# Tuning an antibody Fv against NrdH-redoxin

A leucine on one of the helices of NrdH-redoxin, a small redox protein, lay at the heart of this site, with heavy-chain side chains gathered around it. The target came from Planctomycetota, and the binder was an antibody Fv with a heavy chain (HC) and a light chain (LC).

Target: MKVVLYSRKGCHLCENAEEMLLFHHPAAVTVDIDTAIELKQLYSLRVPVLVIDEQVALEGNFQEHEIVRCLKTLAK

Starting design: VH: DVQLQESGPSLVKPSQTLSLTCSVTGDSITSPLWSWIRKFPGNRLEYMGYVTNRGTTQYNPSLKSRISITRDTSKNQYYLDLNSVTTEDTATYYCANQNFDYWGQGTLVTVSA VL: DIVLTQSPATLSVTPGNSVSLSCRASQSVGDDLHWYQQKSHESPRLLIKYANILESGIPSRFRGRGRGTRFRLSINSVETEDFGMYFCQQTGFWPVTFGGGTKLEIK

Here is the predicted structure of the unmutated complex.
């Protein structure tokens, strides 16, 4: 299961999402969208974006219980 | 090639709800996000908020709880509701895609005195 | 919110001459600054994205420069079709904000 969080510096929602995600799934990878224009075009208005197995699972203002649910549902 | 078109009433009374529809046609209907923007008299632009095709929303804090943006992806329609309007909500309302490279023609809504 | 200050408010120019429009951000927005043209009774048209990337279909006489807090839009050899409003927009910080605009008019 490949877990990626798209995020950017100075984004409070992103900081919260990263903390919650890494607590429940330490192997998650955080990608800074400001490293590439194509990432900014995809995600700049939407961050944080949680992607699991290359599919968007959660985006925007999502809560810890939603993360836990997505990880359990897709871990099977 | 994408076409966006705003529709709804051109006149709304104070304290009522302003309701607009953005209808999207063309090949880039797969845009994940649709925005509402308004232009006030005097050429001031305000970004109002967005809805994604998944139903996630984010709103400009300046609009507080007055704004609601919803969608019907089966119709490729995206809706703006602005509650408790005043004459200061008189503006031209636009919808746009994620990267602002496609905009609707705009619709002028006057909140009447 | 990030305040974008555009100057001058109005710029009068004879066709064939070149102009430069300014946009200043209240804090650094990196290169997340975009430029739009809006003519009377039309919707905004994206000209320049990410400070200096020309949008497809936009004439090469348009050029964007800047990074951080100071940005400029240049139009080399202004044509009659270029008259109208010009807006800058930032997408680096929520909420998205626009500048107050520069009116480009015939001298």
């Amino acid at each position: 299961m490949k877990v990626v969080l798209y995020s950017r510096k100075g984004c409070h929602l992103c900081e919260n999402a990263e903390e919650m995600l890494l607590f429940h799934h330490p192997a998650a990878v955080t990608v800074d969208i400001d490293t590439a224009i194509e990432l900014k075009q995809l995600y700049s208005l939407r961050v944080p974006v949680l992607v699991i197995d290359e599919q968007v699972a959660l985006e925007g203002n999502f809560q810890e219980h939603e993360i836990v649910r997505c990880l359990k549902t897709l871990a099977k | 090639d994408v076409q966006l078109q705003e529709s709804g009433p051109s006149l709304v009374k104070p304290s009522q709800t302003l309701s607009l529809t953005c209808s999207v046609t063309g090949d880039s209907i797969t845009s994940p996000l649709w925005s509402w923007i308004r232009k006030f008299p005097g050429n001031r632009l305000e970004y109002m908020g967005y809805v994604t095709n998944r139903g996630t929303t984010q709103y400009n804090p300046s609009l507080k709880s007055r704004i609601s943006i919803t969608r019907d992806t089966s119709k490729n329609q995206y809706y703006l509701d602005l509650n408790s309007v005043t004459t200061e909500d008189t503006a031209t309302y636009y919808c746009a895609n994620q990267n602002f490279d496609y905009w609707g023609q705009g619709t002028l809504v006057t909140v009447s005195a | 919110d990030i305040v974008l200050t555009q100057s001058p408010a109005t710029l009068s120019v004879t066709p064939g001459n070149s102009v430069s429009l300014s946009c200043r951000a209240s804090q650094s927005v990196g290169d997340d600054l975009h430029w739009y043209q809006q003519k009377s009774h039309e919707s905004p048209r994206l000209l320049i994205k990410y400070a200096n990337i020309l949008e497809s279909g936009i004439p090469s006489r348009f050029r964007g420069r800047g990074r951080g807090t100071r940005f400029r839009l240049s139009i080399n050899s202004v044509e009659t079709e270029d008259f109208g409003m010009y807006f800058c927009q930032q997408t680096g910080f929520w909420p998205v904000t626009f500048g107050g605009g520069t009116k480009l008019e015939i001298k």

Numbering is sequential along each chain rather than by an antibody scheme, and residues without an HC or LC label belong to the target. All structures and binding changes here are computational predictions, not experimental observations.

That leucine, L45, initially met HC L33, HC Y50 and HC F100. To one side, HC R54 paired with E59 on a strand. To the other, LC Y50 covered I37, K40 and Q41, while LC D31 and LC D32 faced a charged patch of R8, D34 and K40. Each mutant was compared with the current lead, beginning with this design.

## LC K to R at position 49 and Y to W at position 50

Predicted affinity decreased sharply with these mutations. Framework residue LC K49 had only grazed Q41, whereas LC Y50 in CDR-L2 had lain across I37, K40 and Q41. The larger indole may have fitted that helical face poorly, but the mutant could not be placed reliably, so neither mutation could be singled out.

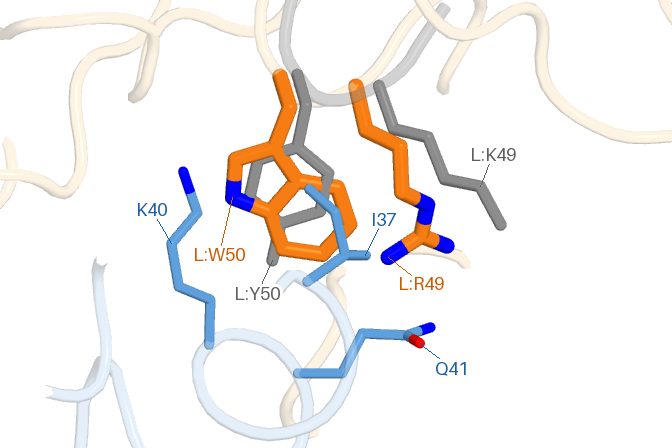
LC Y to W at position 50 and K to R at position 49 beside I37, K40 and Q41, with old side chains gray, new ones orange and target residues blue. Each close-up shows one of several predicted models, with close polar atoms joined by dashes; the description keeps to bonds found in a majority of the models.

## LC D to Y at position 31 and D to E at position 32

This mutant underperformed badly in silico. Both CDR-L1 aspartates had formed salt bridges with K40, and LC D32 also paired with R8. Tyrosine removed one charge and glutamate pushed the other outward, plausibly disrupting that network, although no dependable complex emerged to confirm it.

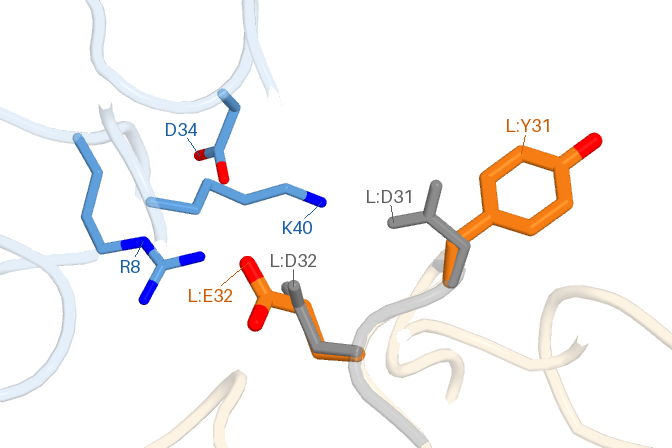
LC D to E at position 32 and D to Y at position 31 near R8, D34 and K40, overlaid on the earlier design's pose.

## HC L to V at position 33

Predicted affinity was essentially unchanged. The leucine in CDR-H1 had reached both L45 and R46, while the shorter valine met only R46. Its contact with L45 therefore seemed dispensable, and the starting design remained the current lead.

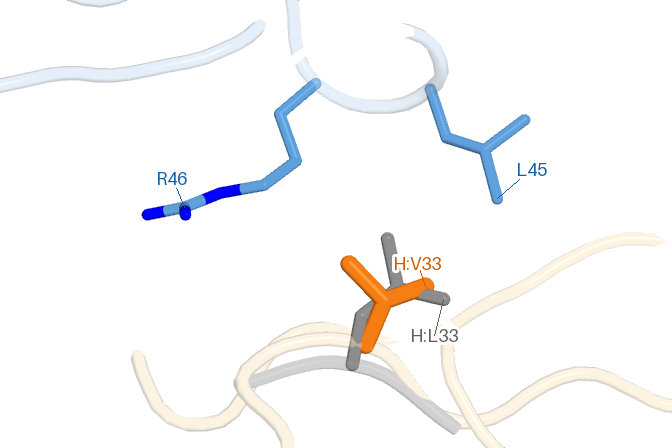
HC L to V at position 33 next to L45 and R46.

## HC Q to R at position 58 and Q to I at position 98

Together, these mutations increased predicted affinity. In CDR-H2, HC Q58 had merely brushed L13 and L45, but the longer arginine donated a hydrogen bond to the L45 backbone. In CDR-H3, HC I98 gave up glutamine's hydrogen bond to the Q41 backbone and settled against L42, a natural hydrophobic partner. Either could have supplied the gain, and both were carried forward.

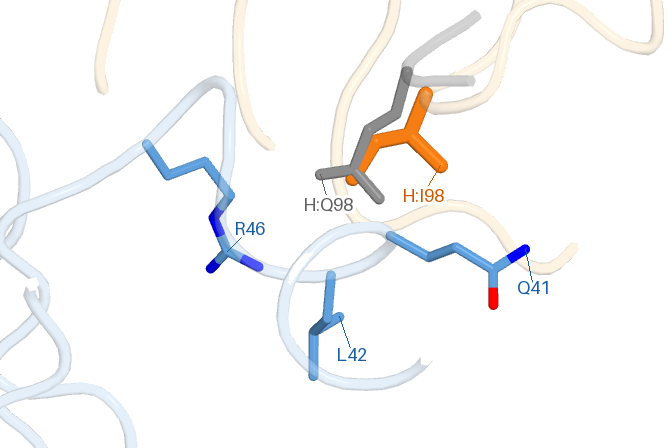
HC Q to I at position 98 with Q41, L42 and R46.

## LC Y to K at position 50 and F to Y at position 93

A large decrease in predicted affinity followed. Lysine replaced the ring covering I37, K40 and Q41 with a flexible cation that might have been repelled by K40. LC F93 in CDR-L3 had only skimmed G10, making position 50 the likelier cause, but the mutant's binding mode was too uncertain to tell.

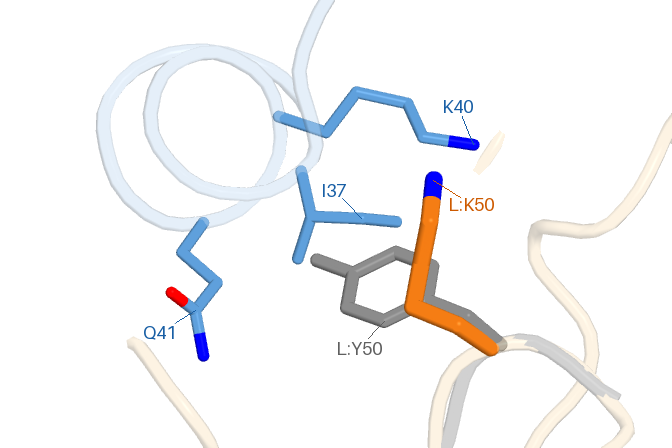
LC Y to K at position 50 near I37, K40 and Q41, superimposed on the earlier design's pose.

## LC D to N at position 32

This single mutant outperformed the current lead in silico. The aspartate had formed salt bridges with R8 and K40, but also sat close to the negative D34. Asparagine, similar in shape and uncharged, hydrogen-bonded to both R8 and D34, and LC F93 came to rest on G10. Turning a repulsive neighbor into a partner apparently outweighed the lost salt bridges, and the mutation was kept.

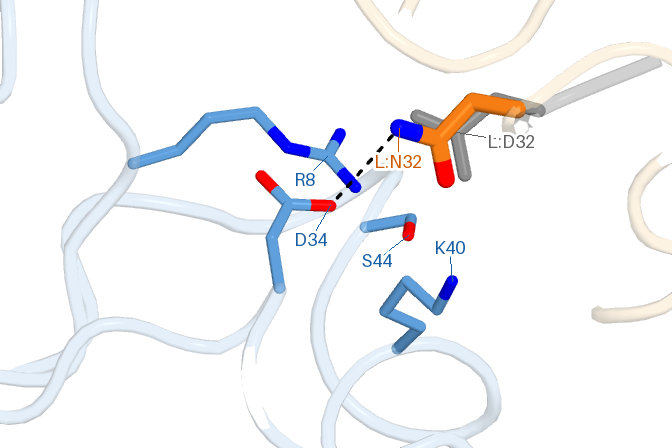
LC D to N at position 32 among R8, D34, K40 and S44.

## HC P to T at position 32 and LC V to K at position 96

Predicted affinity fell steeply. HC P32 had been in slight contact with L42 and R46, and LC V96 with L45. Losing proline could have loosened CDR-H1, and lysine would have brought a charge toward a hydrophobic side chain. Without a trustworthy model of the complex, both explanations remained conjecture.

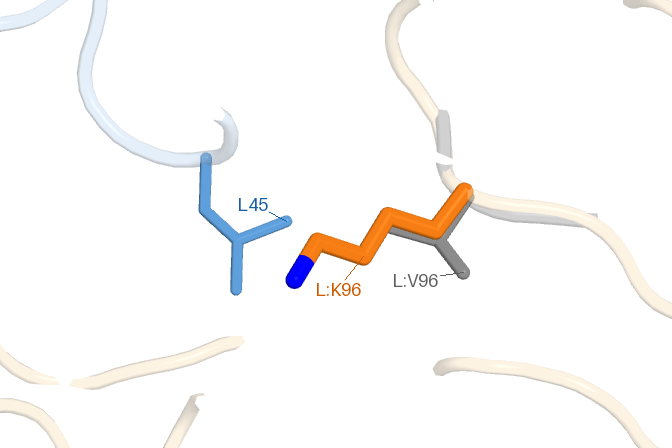
LC V to K at position 96 beside L45, laid onto the earlier design's pose.

## HC Y to F at position 50 and I to M at position 98

The mutant underperformed the current lead in silico. HC F50 still leaned on L45 but lacked the hydroxyl that had bonded to its backbone, while HC M98 preserved the contact with L42. The HC R58 hydrogen bond to the L45 backbone also disappeared, as did packing of HC N99 against Q41 and LC T91 against L45. Weaker anchoring around L45 was a plausible cause, though the mutations were not separated.

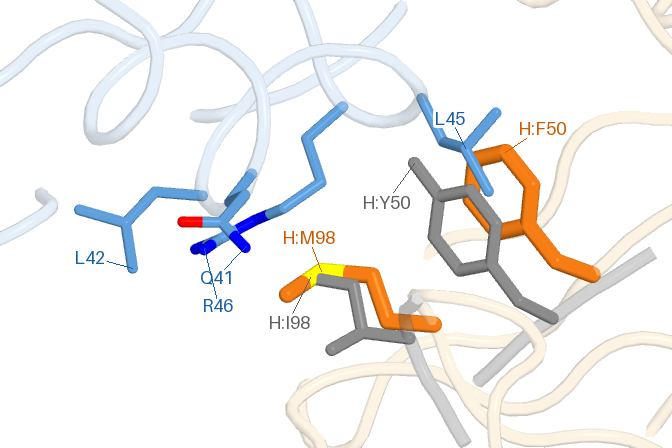
HC I to M at position 98 and Y to F at position 50 with Q41, L42, L45 and R46.

## HC F to Y at position 100 and LC G to Q at position 92

These mutations produced a large drop in predicted affinity. HC F100 had pressed against L45, whereas the more polar tyrosine only grazed Q41. LC Q92 added light touches on K9 and D34 to glycine's faint contact with R8.

The surrounding interface shifted too. LC N32 exchanged R8 for K40 and LC I53 met I37, while backbone hydrogen bonds from HC R58 to V47 and LC Y50 to Q41 were lost. The added bulk at either position may have displaced the target.

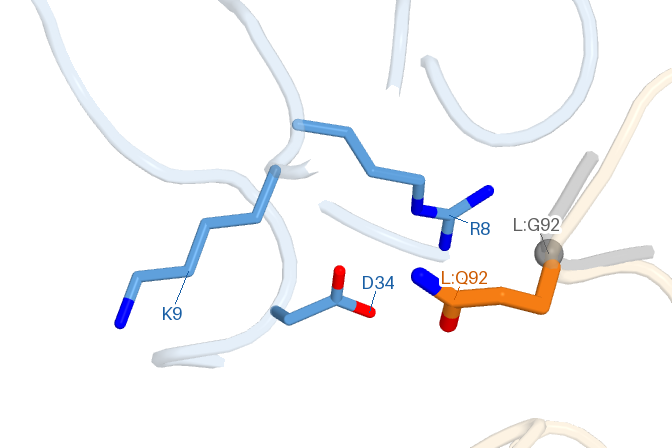
LC G to Q at position 92 near R8, K9 and D34.

## LC V to P at position 96

Proline alone decreased predicted affinity substantially. It actually met L45 more fully than valine had, but LC Y50 lost its hydrogen bond to the Q41 backbone. The contacts hardly accounted for so large a penalty, which may have reflected proline's constraint on the CDR-L3 backbone.

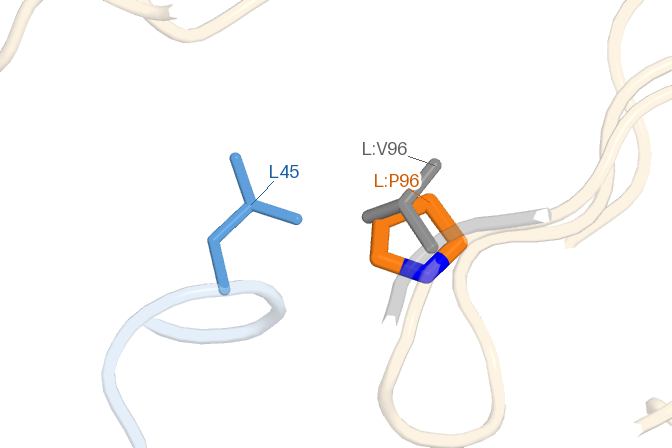
LC V to P at position 96 beside L45.

## HC L to D at position 33

In silico, this mutant underperformed by a wide margin. Leucine had packed against L45 and R46, but aspartate scarcely reached R46 and formed no salt bridge. HC I98 moved from L42 to L45 and R46, HC N99 traded packing on Q41 for a bond to its backbone, and LC Y50 lost its own bond there. Since valine had been tolerated, a poorly compensated charge seemed a likelier problem than shorter reach.

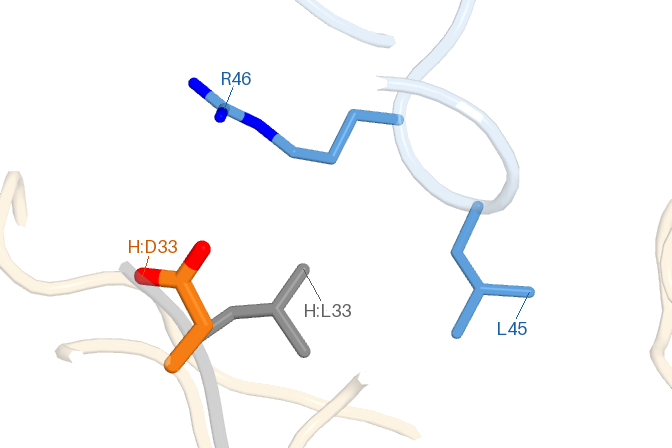
HC L to D at position 33 alongside L45 and R46.

## HC S to D at position 35 and LC N to G at position 32

The outcome was a severe decrease in predicted affinity. Glycine removed the amide that bonded to R8 and D34, and aspartate put a charge where HC S35 had lightly touched L45. Either could have been costly, and no reliable binding geometry was found.

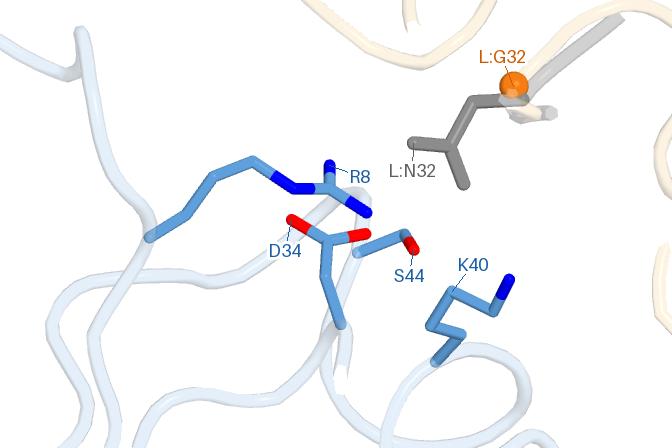
LC N to G at position 32 with R8, D34, K40 and S44, overlaid on the earlier design's pose.

## LC N to Y at position 32 and W to M at position 94

Predicted affinity decreased with this pair. LC Y32 spread across R8, D34, K40 and S44, keeping a hydrogen bond to D34 but not to R8. LC M94, like tryptophan, stayed marginal to L45. HC P32 gained contact with R46, but HC L33 left L45, and the LC T91 backbone bond to R8 and LC Y50 bond to Q41 vanished. The ring may have gained surface at the expense of polar fit.

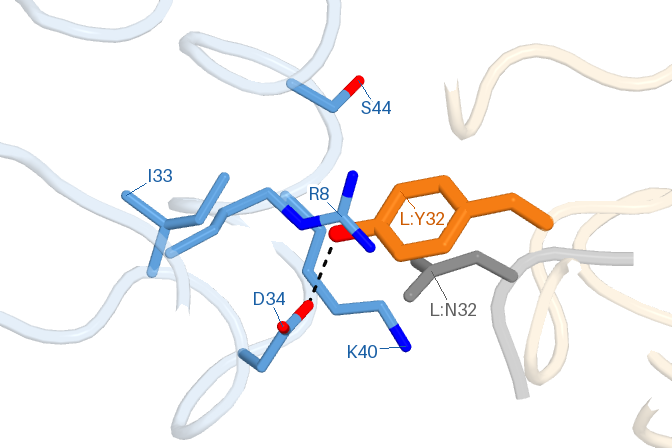
LC N to Y at position 32 among R8, I33, D34, K40 and S44.

## HC N to D at position 53 and R to Y at position 54

Here predicted affinity increased. Neither residue at HC position 53 contacted the target consistently. HC Y54 retained arginine's packing against V56, lost its bond to the A57 backbone, and replaced the E59 salt bridge with a hydrogen bond. HC Y50 switched its hydrogen bond from the L45 backbone to E59, HC R58 reached G60, and HC L33 slipped off L45.

Tyrosine plausibly suited a strand offering both a hydrophobic side chain and a carboxylate, although an indirect contribution from HC D53 could not be excluded. Both mutations entered the current lead.

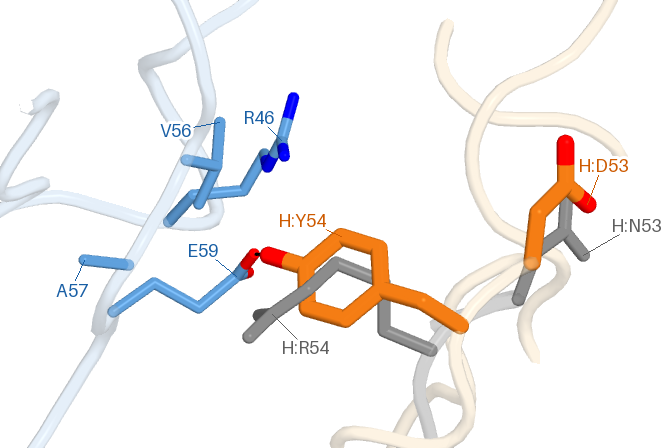
HC R to Y at position 54 and N to D at position 53 with R46, V56, A57 and E59.

## HC L to Q at position 33 and LC T to L at position 91

This combination strongly underperformed in silico. HC Q33 still rested on R46, and LC L91 kept both threonine's backbone hydrogen bond to R8 and its contact with L45. HC Y47 gained contact with L45, while LC Y50 lost its bond to the Q41 backbone. These modest differences left the size of the loss unexplained.

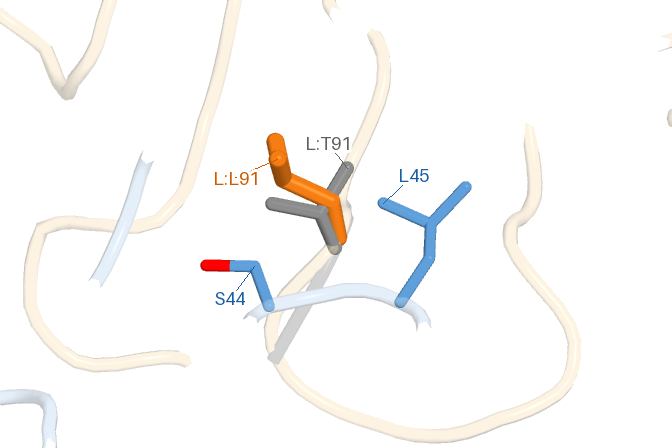
LC T to L at position 91 near S44 and L45.

## The resulting design and the target's preferences

The best design combined HC D53, Y54, R58 and I98 with LC N32. It had a confidently modelled interface and far outperformed the starting design in silico.

Final design: VH: DVQLQESGPSLVKPSQTLSLTCSVTGDSITSPLWSWIRKFPGNRLEYMGYVTDYGTTRYNPSLKSRISITRDTSKNQYYLDLNSVTTEDTATYYCANINFDYWGQGTLVTVSA VL: DIVLTQSPATLSVTPGNSVSLSCRASQSVGDNLHWYQQKSHESPRLLIKYANILESGIPSRFRGRGRGTRFRLSINSVETEDFGMYFCQQTGFWPVTFGGGTKLEIK

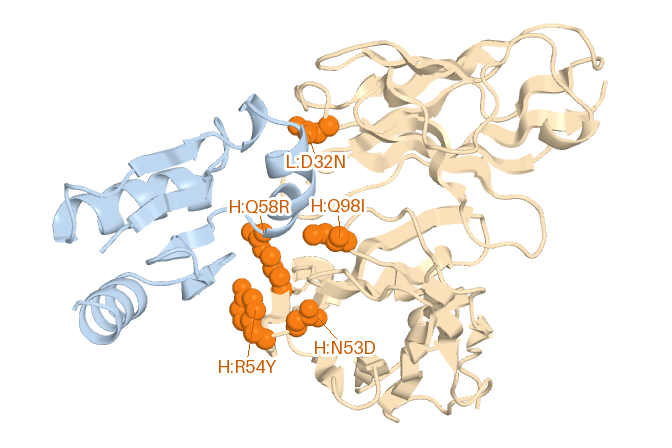
The whole final complex, with the target pale blue, the binder pale orange and side chains that differ from the start as orange spheres.

The predictions favored an uncharged enclosure for L45, built from HC Y50, HC F100, LC T91 and LC V96, with the long donor HC R58 reaching the backbone of L45 and V47. Hydrophobic side chains suited HC position 98 against L42 and HC position 33 against R46, where leucine and valine were comparable.

On the flanks, they favored tyrosines at HC positions 50 and 54 for E59, and at LC position 50 for I37, K40 and Q41. The mixed charges of R8 and D34 were best met by a small neutral amide at LC position 32, with LC D31 still pairing with K40.

The clearest things to avoid were aspartate at HC position 33 and proline at LC position 96. Paired mutations also argued, less decisively, against new charges beside L45, replacing LC Y50, and extra bulk at LC positions 32, 91 and 92.